# A nanobody against a fibronectin type III domain

A phenylalanine sits on one strand of our target, a fibronectin type III domain-containing protein from a bony vertebrate. Around it lie threonines, a methionine, a tryptophan, an aspartate and several arginines. The binder is a nanobody, which approaches this site with its three loops (CDR1, CDR2 and CDR3) and part of its framework.

Target sequence: MSTPMLPPVGVQAVALTHDAVRVSWADNSVQKNQKTAEVRFYTIRWRTSYSTSSKYKSADTTSLSHTVTGLKPNTMYEFSVMVTKGRRSSTWSMTAHATTYETGKHN

Starting nanobody: QVQLQESGGGLVQAGGSLRLSCTYSGQASSNIHVGWFRQAPGKERETVATILWKDGSTQYADAVKGRFTISRDNAKDTVYLEMNSLKPEDTAVYYCASRTVNSRGEFYFNWGQGTQVTVSS

Co-folded model of the target and the binder:
């Protein structure tokens, strides 16, 4: 087994609207002199923070950020990120939290 | 669990073309990430190309850029790898694989059995 892969770091979650949160991170596993041929992608998972029975949802991206949509208004969510390179995957990052806004004046 | 089946491998002369297919079935989460990998004798399995489900974005290993194309047909639950301008160095067993995340937040890989591609000079 090669050295375990470190998860993304600096995970931040920022509420954008009543139903969307932007999650961003850094990937220190990319070294300046490393060949860029290795394909990688990130997986974000999220669920509500207050429910003891919450199920996770997830999405994949090749970017260092992702906007999660379809969230409930005025609701705190937790977010974690991992990276996959070929056959190798990291553990999940430290969690980040954000609370969506209340719905606008029409709600 | 997701099940994967590759097809389309074979023997082809250098400069030729092949199209691989990967059909996936079984219970899958939304946002299935599917990729093609290859393993030549005595070498580690390496990523060839990937396609993200949601936005269809693709990535390619440098060795195949401009020659290989990954695409999908959502109606048939099938991912393709179109390989053009094949070289002897492309000789390998080609695998498709998916990486899924379940509702408990756990992730795992599902692999097909592989299809041999042999490129003769």
């Amino acid at each position: 087994m090669s050295t375990p892969m470190l998860p993304p770091v600096g995970v931040q979650a920022v509420a954008l609207t009543h139903d969307a949160v932007r999650v961003s991170w850094a990937d220190n596993s990319v070294q300046k002199n490393q060949k860029t041929a290795e394909v990688r992608f990130y997986t974000i998972r999220w669920r509500t923070s207050y429910s003891t029975s919450s199920k996770y949802k997830s999405a994949d991206t090749t970017s260092l950020s992702h906007t999660v949509t379809g969230l409930k208004p005025n609701t705190m969510y937790e977010f974690s990120v991992m990276v996959t390179k070929g056959r190798r995957s990291s553990t999940w990052s430290m969690t980040a939290h954000a609370t969506t806004y209340e719905t606008g004046k029409h709600n | 669990q997701v099940q994967l089946q590759e097809s389309g491998g074979g023997l082809v002369q250098a400069g030729g073309s092949l199209r691989l297919s990967c059909t996936y079935s079984g219970q899958a989460s939304s946002n299935i990430h599917v990729g093609w990998f290859r393993q030549a004798p005595g070498k580690e399995r390496e990523t060839v190309a990937t396609i993200l489900w949601k936005d269809g974005s693709t990535q390619y290993a440098d060795a195949v850029k401009g020659r290989f194309t990954i695409s999908r047909d959502n109606a048939k639950d099938t991912v393709y790898l179109e390989m053009n301008s094949l070289k002897p160095e492309d000789t390998a067993v080609y695998y498709c694989a998916s990486r899924t995340v379940n509702s408990r937040g756990e992730f795992y890989f599902n692999w097909g059995q592989g299809t041999q591609v042999t490129v003769s000079s």

All structures and outcomes here come from computation, not experiment. Residues are numbered sequentially along each chain, without an antibody numbering scheme. Every change is made in the binder, and each design is built on and compared with the running best, initially the starting nanobody.

## Design 1

Problem: In CDR3, Arg99 packs against the target's Phe41 and Thr43, hydrogen-bonds to Thr43 and Thr84, and forms a salt bridge with Asp60. Arg104 grazes target Tyr56, and Phe107 lies on Met82, Ser89 and Trp92. In what direction, if any, would R99F, R104Y and F107P move predicted binding?

Solution: Sharply downward. No reliable pose emerges, and the starting nanobody stays. Losing the arginine's polar bonds may contribute, but the three changes cannot be separated.

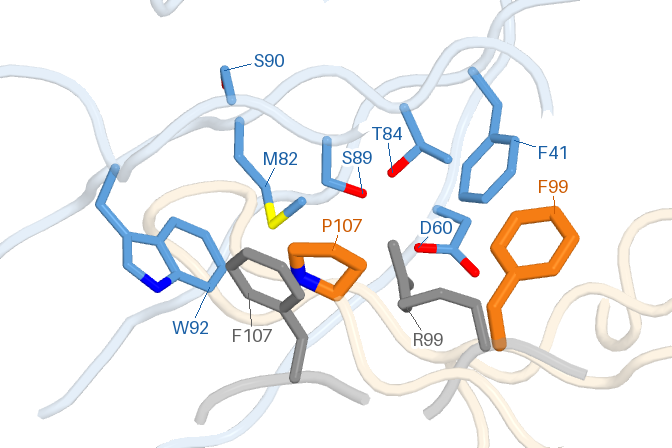
R99F and F107P overlaid on the earlier pose near Phe41, Asp60, Met82 and Trp92, with old side chains gray, new ones orange and target residues blue. Throughout, dashed lines are the polar contacts of just the one model drawn; only those that persist from model to model count as bonds in the text.

## Design 2

Problem: Asn31 in CDR1 hydrogen-bonds to the backbone of target Ser58 and touches Ala59. Leu52 in CDR2 rests on target Asp60, Thr61 and Thr62, and Arg99 bonds as before. What is the predicted binding consequence of N31Y, L52K and R99S?

Solution: A steep decline, so none is kept. The model cannot place this binder with confidence. Serine is probably too short to replace the arginine's contacts, and two other contact points change with it.

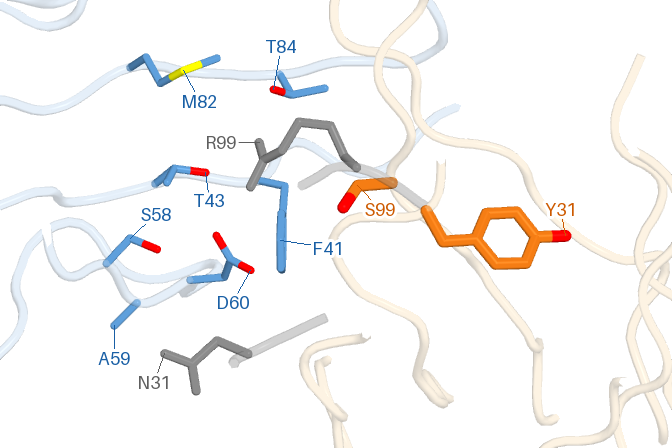
R99S and N31Y near target Phe41, Thr43, Ser58 and Asp60.

## Design 3

Problem: Phe109 in CDR3 packs against the target's Thr84 and Arg87. What is the expected affinity change for F109W?

Solution: A large decrease, with no dependable pose, and the change is dropped. The bigger ring may not fit among its present neighbours.

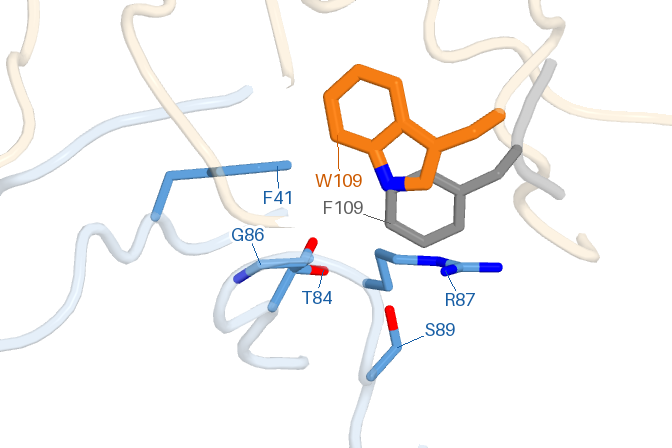
F109W near target Phe41, Thr84 and Arg87.

## Design 4

Problem: His33 in CDR1 touches the target's Phe41. Arg104 skims target Tyr56, and Phe107 covers Met82, Ser89 and Trp92. If you tried H33V, R104Y and F107P, what outcome for binding would you anticipate?

Solution: A predicted improvement, and all three enter the running best. Val33 packs against target Phe41 and Asp60, and its backbone hydrogen-bonds to Asp60. Tyr104 still only skims Tyr56, while Pro107 keeps Met82 and Trp92. The binder's Gln59 gains a hydrogen bond to the backbone of target Arg40. A compact, nonpolar valine may let the binder settle closer, although this comparison credits only the group.

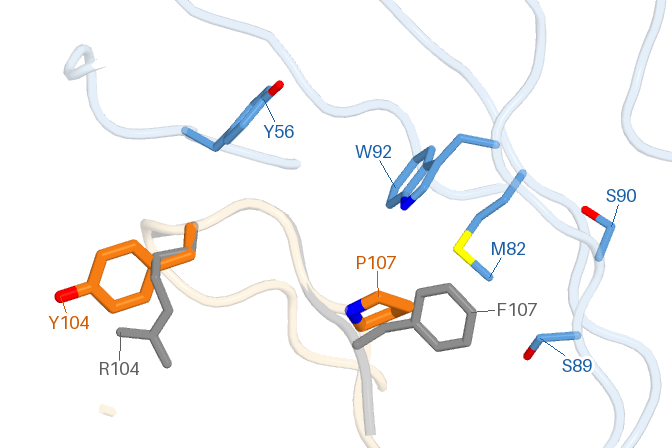
F107P and R104Y near target Tyr56, Met82 and Trp92.

## Design 5

Problem: In CDR3, Asn102 brushes target Tyr56, Ser103 touches Lys55 and pairs backbone to backbone with Tyr56, and Phe109 leans on Arg87. Might the N102H, S103T, F109K variant be expected to bind more poorly, similarly or better?

Solution: Much poorer binding is expected, and the running best stands. No convincing pose is found. One possible cause is the positive lysine placed beside the target's positive Arg87.

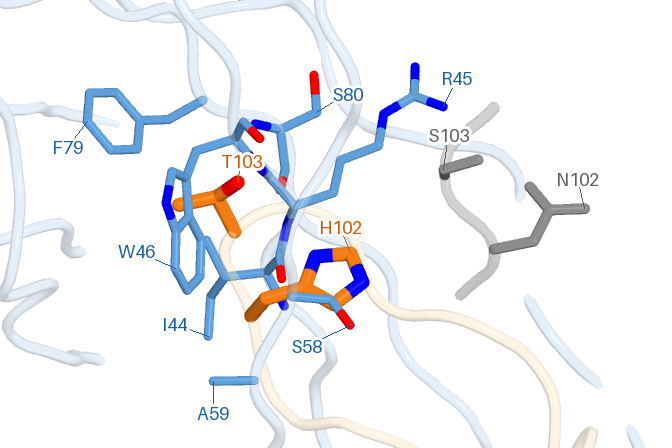
S103T and N102H overlaid on the earlier pose, with target Arg45, Trp46 and Ser58.

## Design 6

Problem: In the running best, Arg99 packs against target Phe41 and hydrogen-bonds to Thr84 and Ser89. In what direction, if any, would R99F move predicted binding?

Solution: Upward, and the change is carried forward. Phe99 packs against target Phe41, Thr43 and Met82, and the binder's Phe109 regains Thr84. Covering this largely nonpolar patch with a ring appears to be worth more than the arginine's hydrogen bonds.

This design differs from Design 1 only in having valine instead of histidine at position 33. Both positions touch target Phe41, so the ring may need the smaller neighbour.

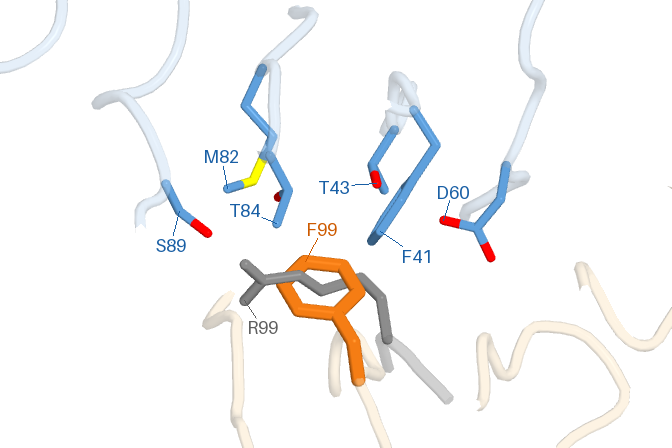
R99F near target Phe41, Thr43 and Met82.

## Design 7

Problem: Ile32 in CDR1 grazes target Asp60, Gly56 in CDR2 has no lasting contact, and Phe109 meets Thr84 and Arg87. What is the predicted binding consequence of I32G, G56D and F109W?

Solution: Essentially none, so the running best is unchanged. The backbone of Gly32 hydrogen-bonds to target Asp60, the binder's Asp56 makes no steady contact, and Trp109 touches Arg87 but not Thr84. Gains and losses may cancel. Unlike in Design 3, the tryptophan is tolerated.

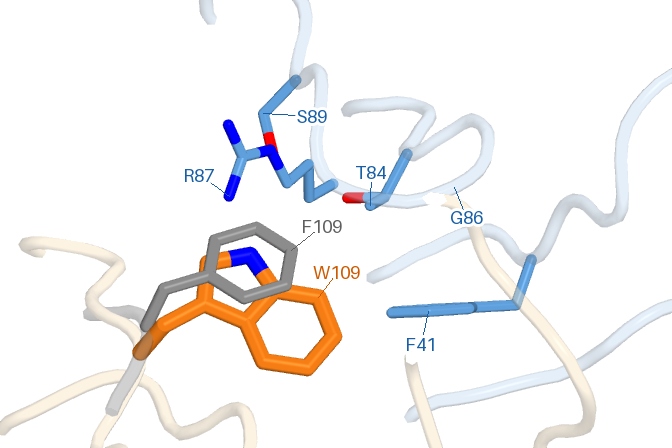
F109W near target Thr84, Gly86 and Arg87.

## Design 8

Problem: Gln59 in CDR2 lies against target Val39 and Thr62 and bonds to the Arg40 backbone. Tyr104 brushes target Arg45 and Tyr56, and the backbone of Gly105 in CDR3 hydrogen-bonds to target Arg45 and Trp92. What is the expected affinity change for Q59R, Y104R and G105T?

Solution: A large decrease, and all are discarded. The binder has no trustworthy pose. Two added positive charges may suit this arginine-rich site poorly, or branched threonine may distort the backbone at 105.

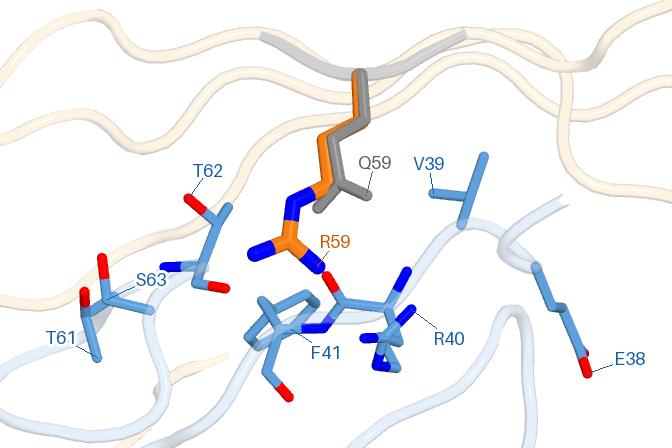
Q59R overlaid on the earlier pose near target Val39, Arg40 and Thr62.

## Design 9

Problem: Ile32 hardly reaches target Asp60, Leu52 spans Asp60, Thr61 and Thr62, and Gly105 bonds to target Arg45 and Trp92. If you tried I32V, L52A and G105L, what outcome for binding would you anticipate?

Solution: A large predicted decline, with no settled pose, so the running best remains. Alanine probably cannot cover the stretch that leucine does, though the other changes may share the blame.

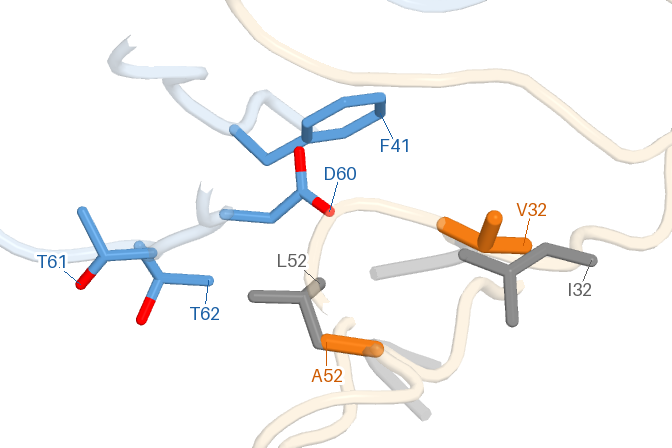
L52A and I32V overlaid on the earlier pose near target Asp60, Thr61 and Thr62.

## Design 10

Problem: Val33 touches target Phe41 and Asp60, Leu52 rests on Asp60 through Thr62, and Ser103 meets Lys55 and Tyr56. Might V33S, L52V and S103K be expected to make binding weaker, similar or stronger?

Solution: Far weaker binding is expected, and nothing is kept. The pose is too uncertain to read. Plausibly, two changes shrink nonpolar contacts while the third sets a lysine against the target's Lys55.

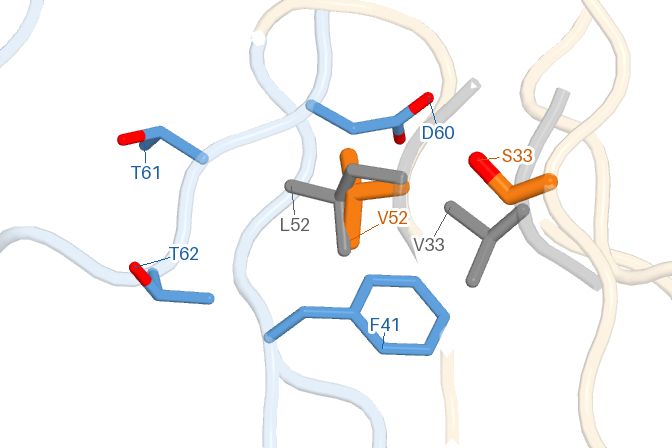
L52V and V33S overlaid on the earlier pose near target Phe41, Asp60 and Thr62.

## Design 11

Problem: Leu52 covers target Asp60 through Thr62, Ser103 pairs with Tyr56 beside Lys55, and Tyr104 lightly touches target Arg45 and Tyr56. In what direction, if any, would L52F, S103R and Y104W move predicted binding?

Solution: Far downward, so the running best holds. Phe52 lands on target Gly10 and Gln12, away from the original site, and neither Arg103 nor Trp104 holds a contact. The binder's Phe37 loses target Arg87, and its Thr50 loses Val39. Together, the three larger side chains seem to displace the binder.

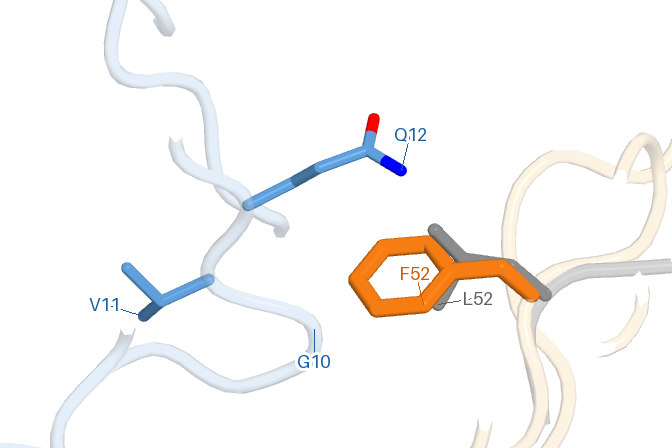
L52F near target Gly10, Val11 and Gln12, with the old binder overlaid on the new pose.

## Design 12

Problem: Asn31 touches target Ser58 and bonds to its backbone, Ile32 grazes Asp60, and Phe109 lies on Thr84 and Arg87. What is the predicted binding consequence of N31I, I32G and F109W?

Solution: Improvement, and this becomes the running best. Ile31 has no steady contact, Gly32 only grazes target Asp60, and Trp109 now packs against Phe41. Extra aromatic packing on Phe41 is a plausible gain. Yet Design 7 shares two of these changes and comes out level, so having Ile31 or keeping Gly56 also matters, in a way their contacts do not explain.

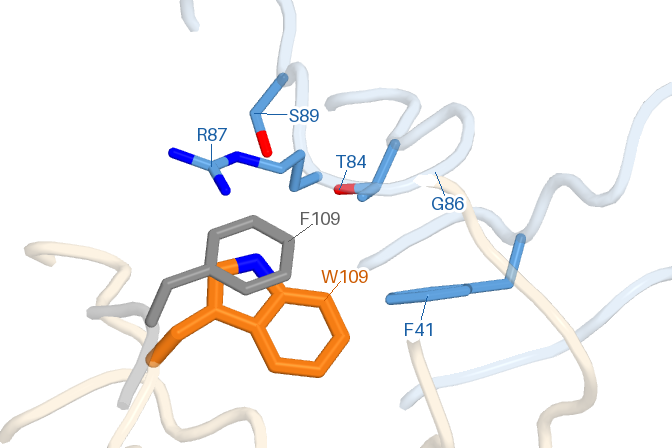
F109W near target Phe41, Thr84 and Arg87.

## Design 13

Problem: Gly32 skims target Asp60, Phe99 packs against Phe41 and Thr43, and Ser103 meets Lys55 and Tyr56. What is the expected affinity change for G32F, F99H and S103T?

Solution: A large decrease, and none is retained. Phe32 presses on target Asp60, His99 keeps Phe41 but loses Thr43, and Thr103 preserves the serine's contacts. The binder's Phe37 also loses target Gly86, and Leu52 loses Asp60. Bulk at 32 and a smaller, more polar ring at 99 are likely suspects.

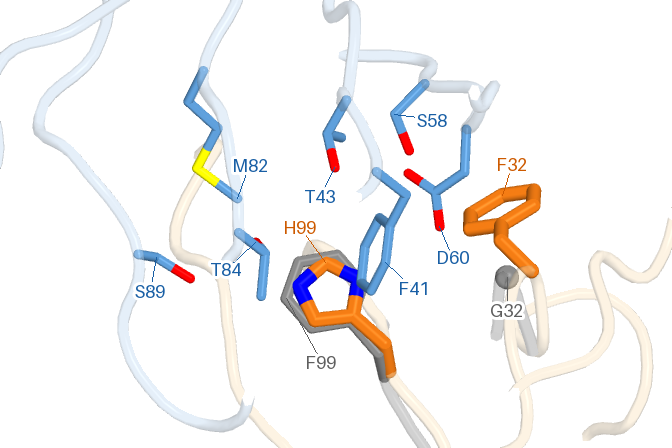
F99H and G32F near target Phe41, Thr43 and Asp60.

## Design 14

Problem: Gly32 brushes target Asp60, Gln59 contacts Val39, Arg40 and Thr62, and Gly105 bonds to target Arg45 and Trp92. If you tried G32S, Q59R and G105M, what outcome for binding would you anticipate?

Solution: Essentially no predicted change, so the running best stays. Ser32 hydrogen-bonds to target Asp60, and Arg59 touches and bonds to Thr62 alone. Met105 packs against target Arg45, Tyr56 and Trp92, keeping the backbone bond to Trp92. The binder's Pro107 gains target Ser89, but Phe99 loses Thr43, and Val101 loses Ser58 and Trp92. The trade appears even, and shows that neither Gln59 nor Gly105 is indispensable.

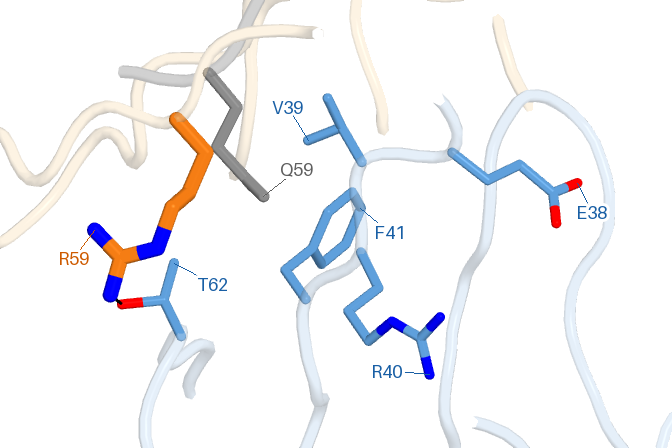
Q59R near target Val39, Arg40 and Thr62.

## Design 15

Problem: Val34 in CDR1 has no steady contact, Phe99 lies on target Phe41 and Thr43, and Pro107 touches Met82. Might the V34L, F99R, P107V variant be expected to bind worse, similarly or better?

Solution: Poorer binding is expected, and the changes are dropped. Leu34 still has no steady contact. Arg99 touches target Phe41 and hydrogen-bonds to Thr43 and Thr84, and Val107 reaches Met82 and Trp92. The binder's Thr47 gains target Gly86 and Gln59 packs against Arg40, while Phe37 loses Gly86 and Val101 loses Trp92. The result agrees with the preference for phenylalanine in Design 6, though it does not isolate it.

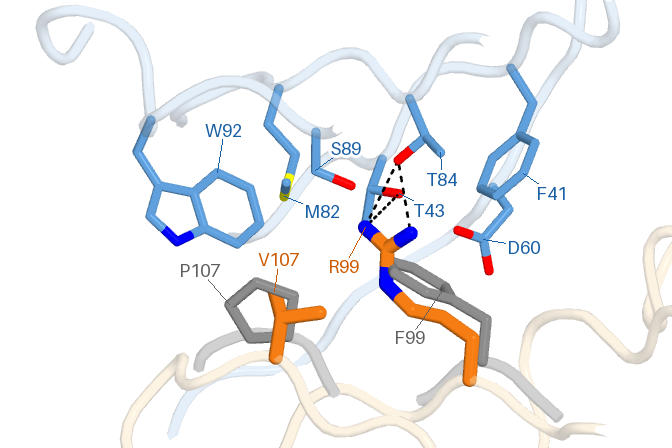
F99R and P107V near target Phe41, Thr43, Met82 and Trp92.

## Design 16

Problem: Gly32 makes only glancing contact with the target's Asp60. In what direction, if any, would G32R move predicted binding?

Solution: Downward, so glycine stays. Arg32 forms a salt bridge with target Asp60, hydrogen-bonds to Ser58 and packs against both. Pro107 gains target Ser89, but Phe99 loses Thr43, and Val101 loses Ser58 and Trp92. Design 14 absorbs the same losses, perhaps through Met105. Here the new polar bonds apparently cannot repay the disturbance to CDR3.

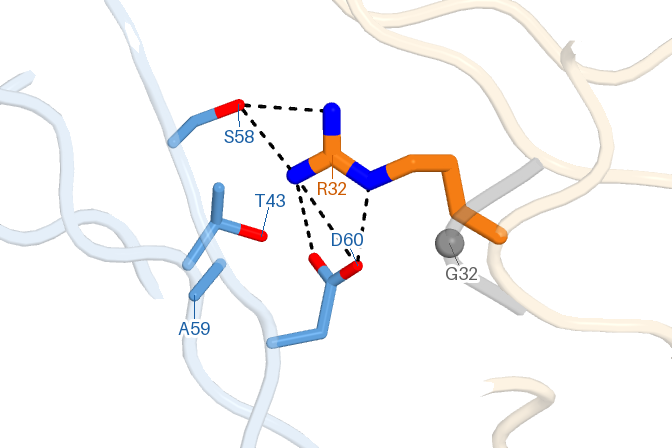
G32R near target Ser58 and Asp60.

## Design 17

Problem: Gly32 grazes target Asp60, Val33 packs against Phe41 and Asp60, and Ser103 meets Lys55 and Tyr56. What is the predicted binding consequence of G32S, V33F and S103T?

Solution: A severe decline, with no credible pose, and nothing is carried forward. A ring at 33 may crowd Phe99, echoing the histidine in Design 1, although Thr103 could also contribute.

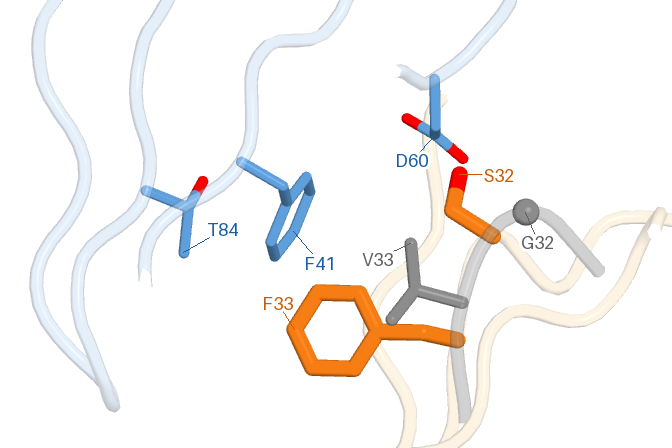
V33F and G32S near target Phe41, Asp60 and Thr84.

## What the target wants

The overall best is Design 12, carrying N31I, I32G, H33V, R99F, R104Y, F107P and F109W. Its interface is modelled with confidence, and it is predicted to bind far better than the starting nanobody.

Final nanobody: QVQLQESGGGLVQAGGSLRLSCTYSGQASSIGVVGWFRQAPGKERETVATILWKDGSTQYADAVKGRFTISRDNAKDTVYLEMNSLKPEDTAVYYCASFTVNSYGEPYWNWGQGTQVTVSS

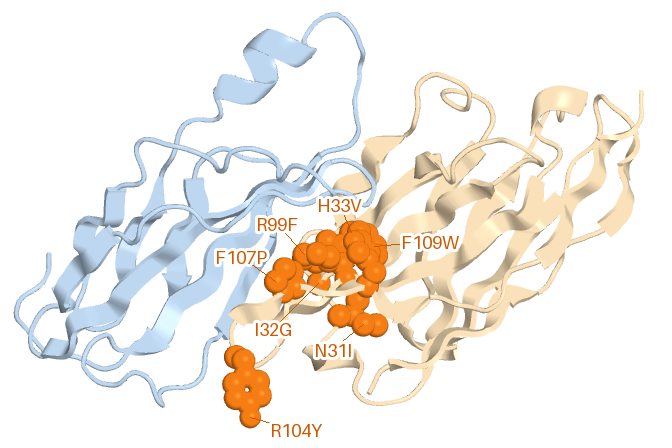
The final complex, with the target pale blue, the binder pale orange and side chains that differ from the start as orange spheres.

The predictions favor a nonpolar cluster around the target's Phe41: compact valine at binder position 33, phenylalanine at 99 and tryptophan at 109. Both rings depend on context, and each fares badly in a design that still has His33.

Around this core, the favored binder has Leu52 against target Asp60 through Thr62, Val101 against Ser58 and Trp92, and Pro107 against Met82. Ser103 and Gly105 supply backbone hydrogen bonds. Every design that replaces Leu52 or Ser103 is predicted to bind far worse, though neither is ever changed alone. Binder Thr47, Thr50 and Gln59 cover target Val39, while the framework's Phe37 and Arg45 meet target Arg87, the latter despite their like charge.

The predictions favor keeping position 32 small and avoiding a ring at 33. More tentatively, they argue against positive side chains facing the target's Lys55 or Arg87, and against gaining a salt bridge to Asp60 at the cost of CDR3 packing.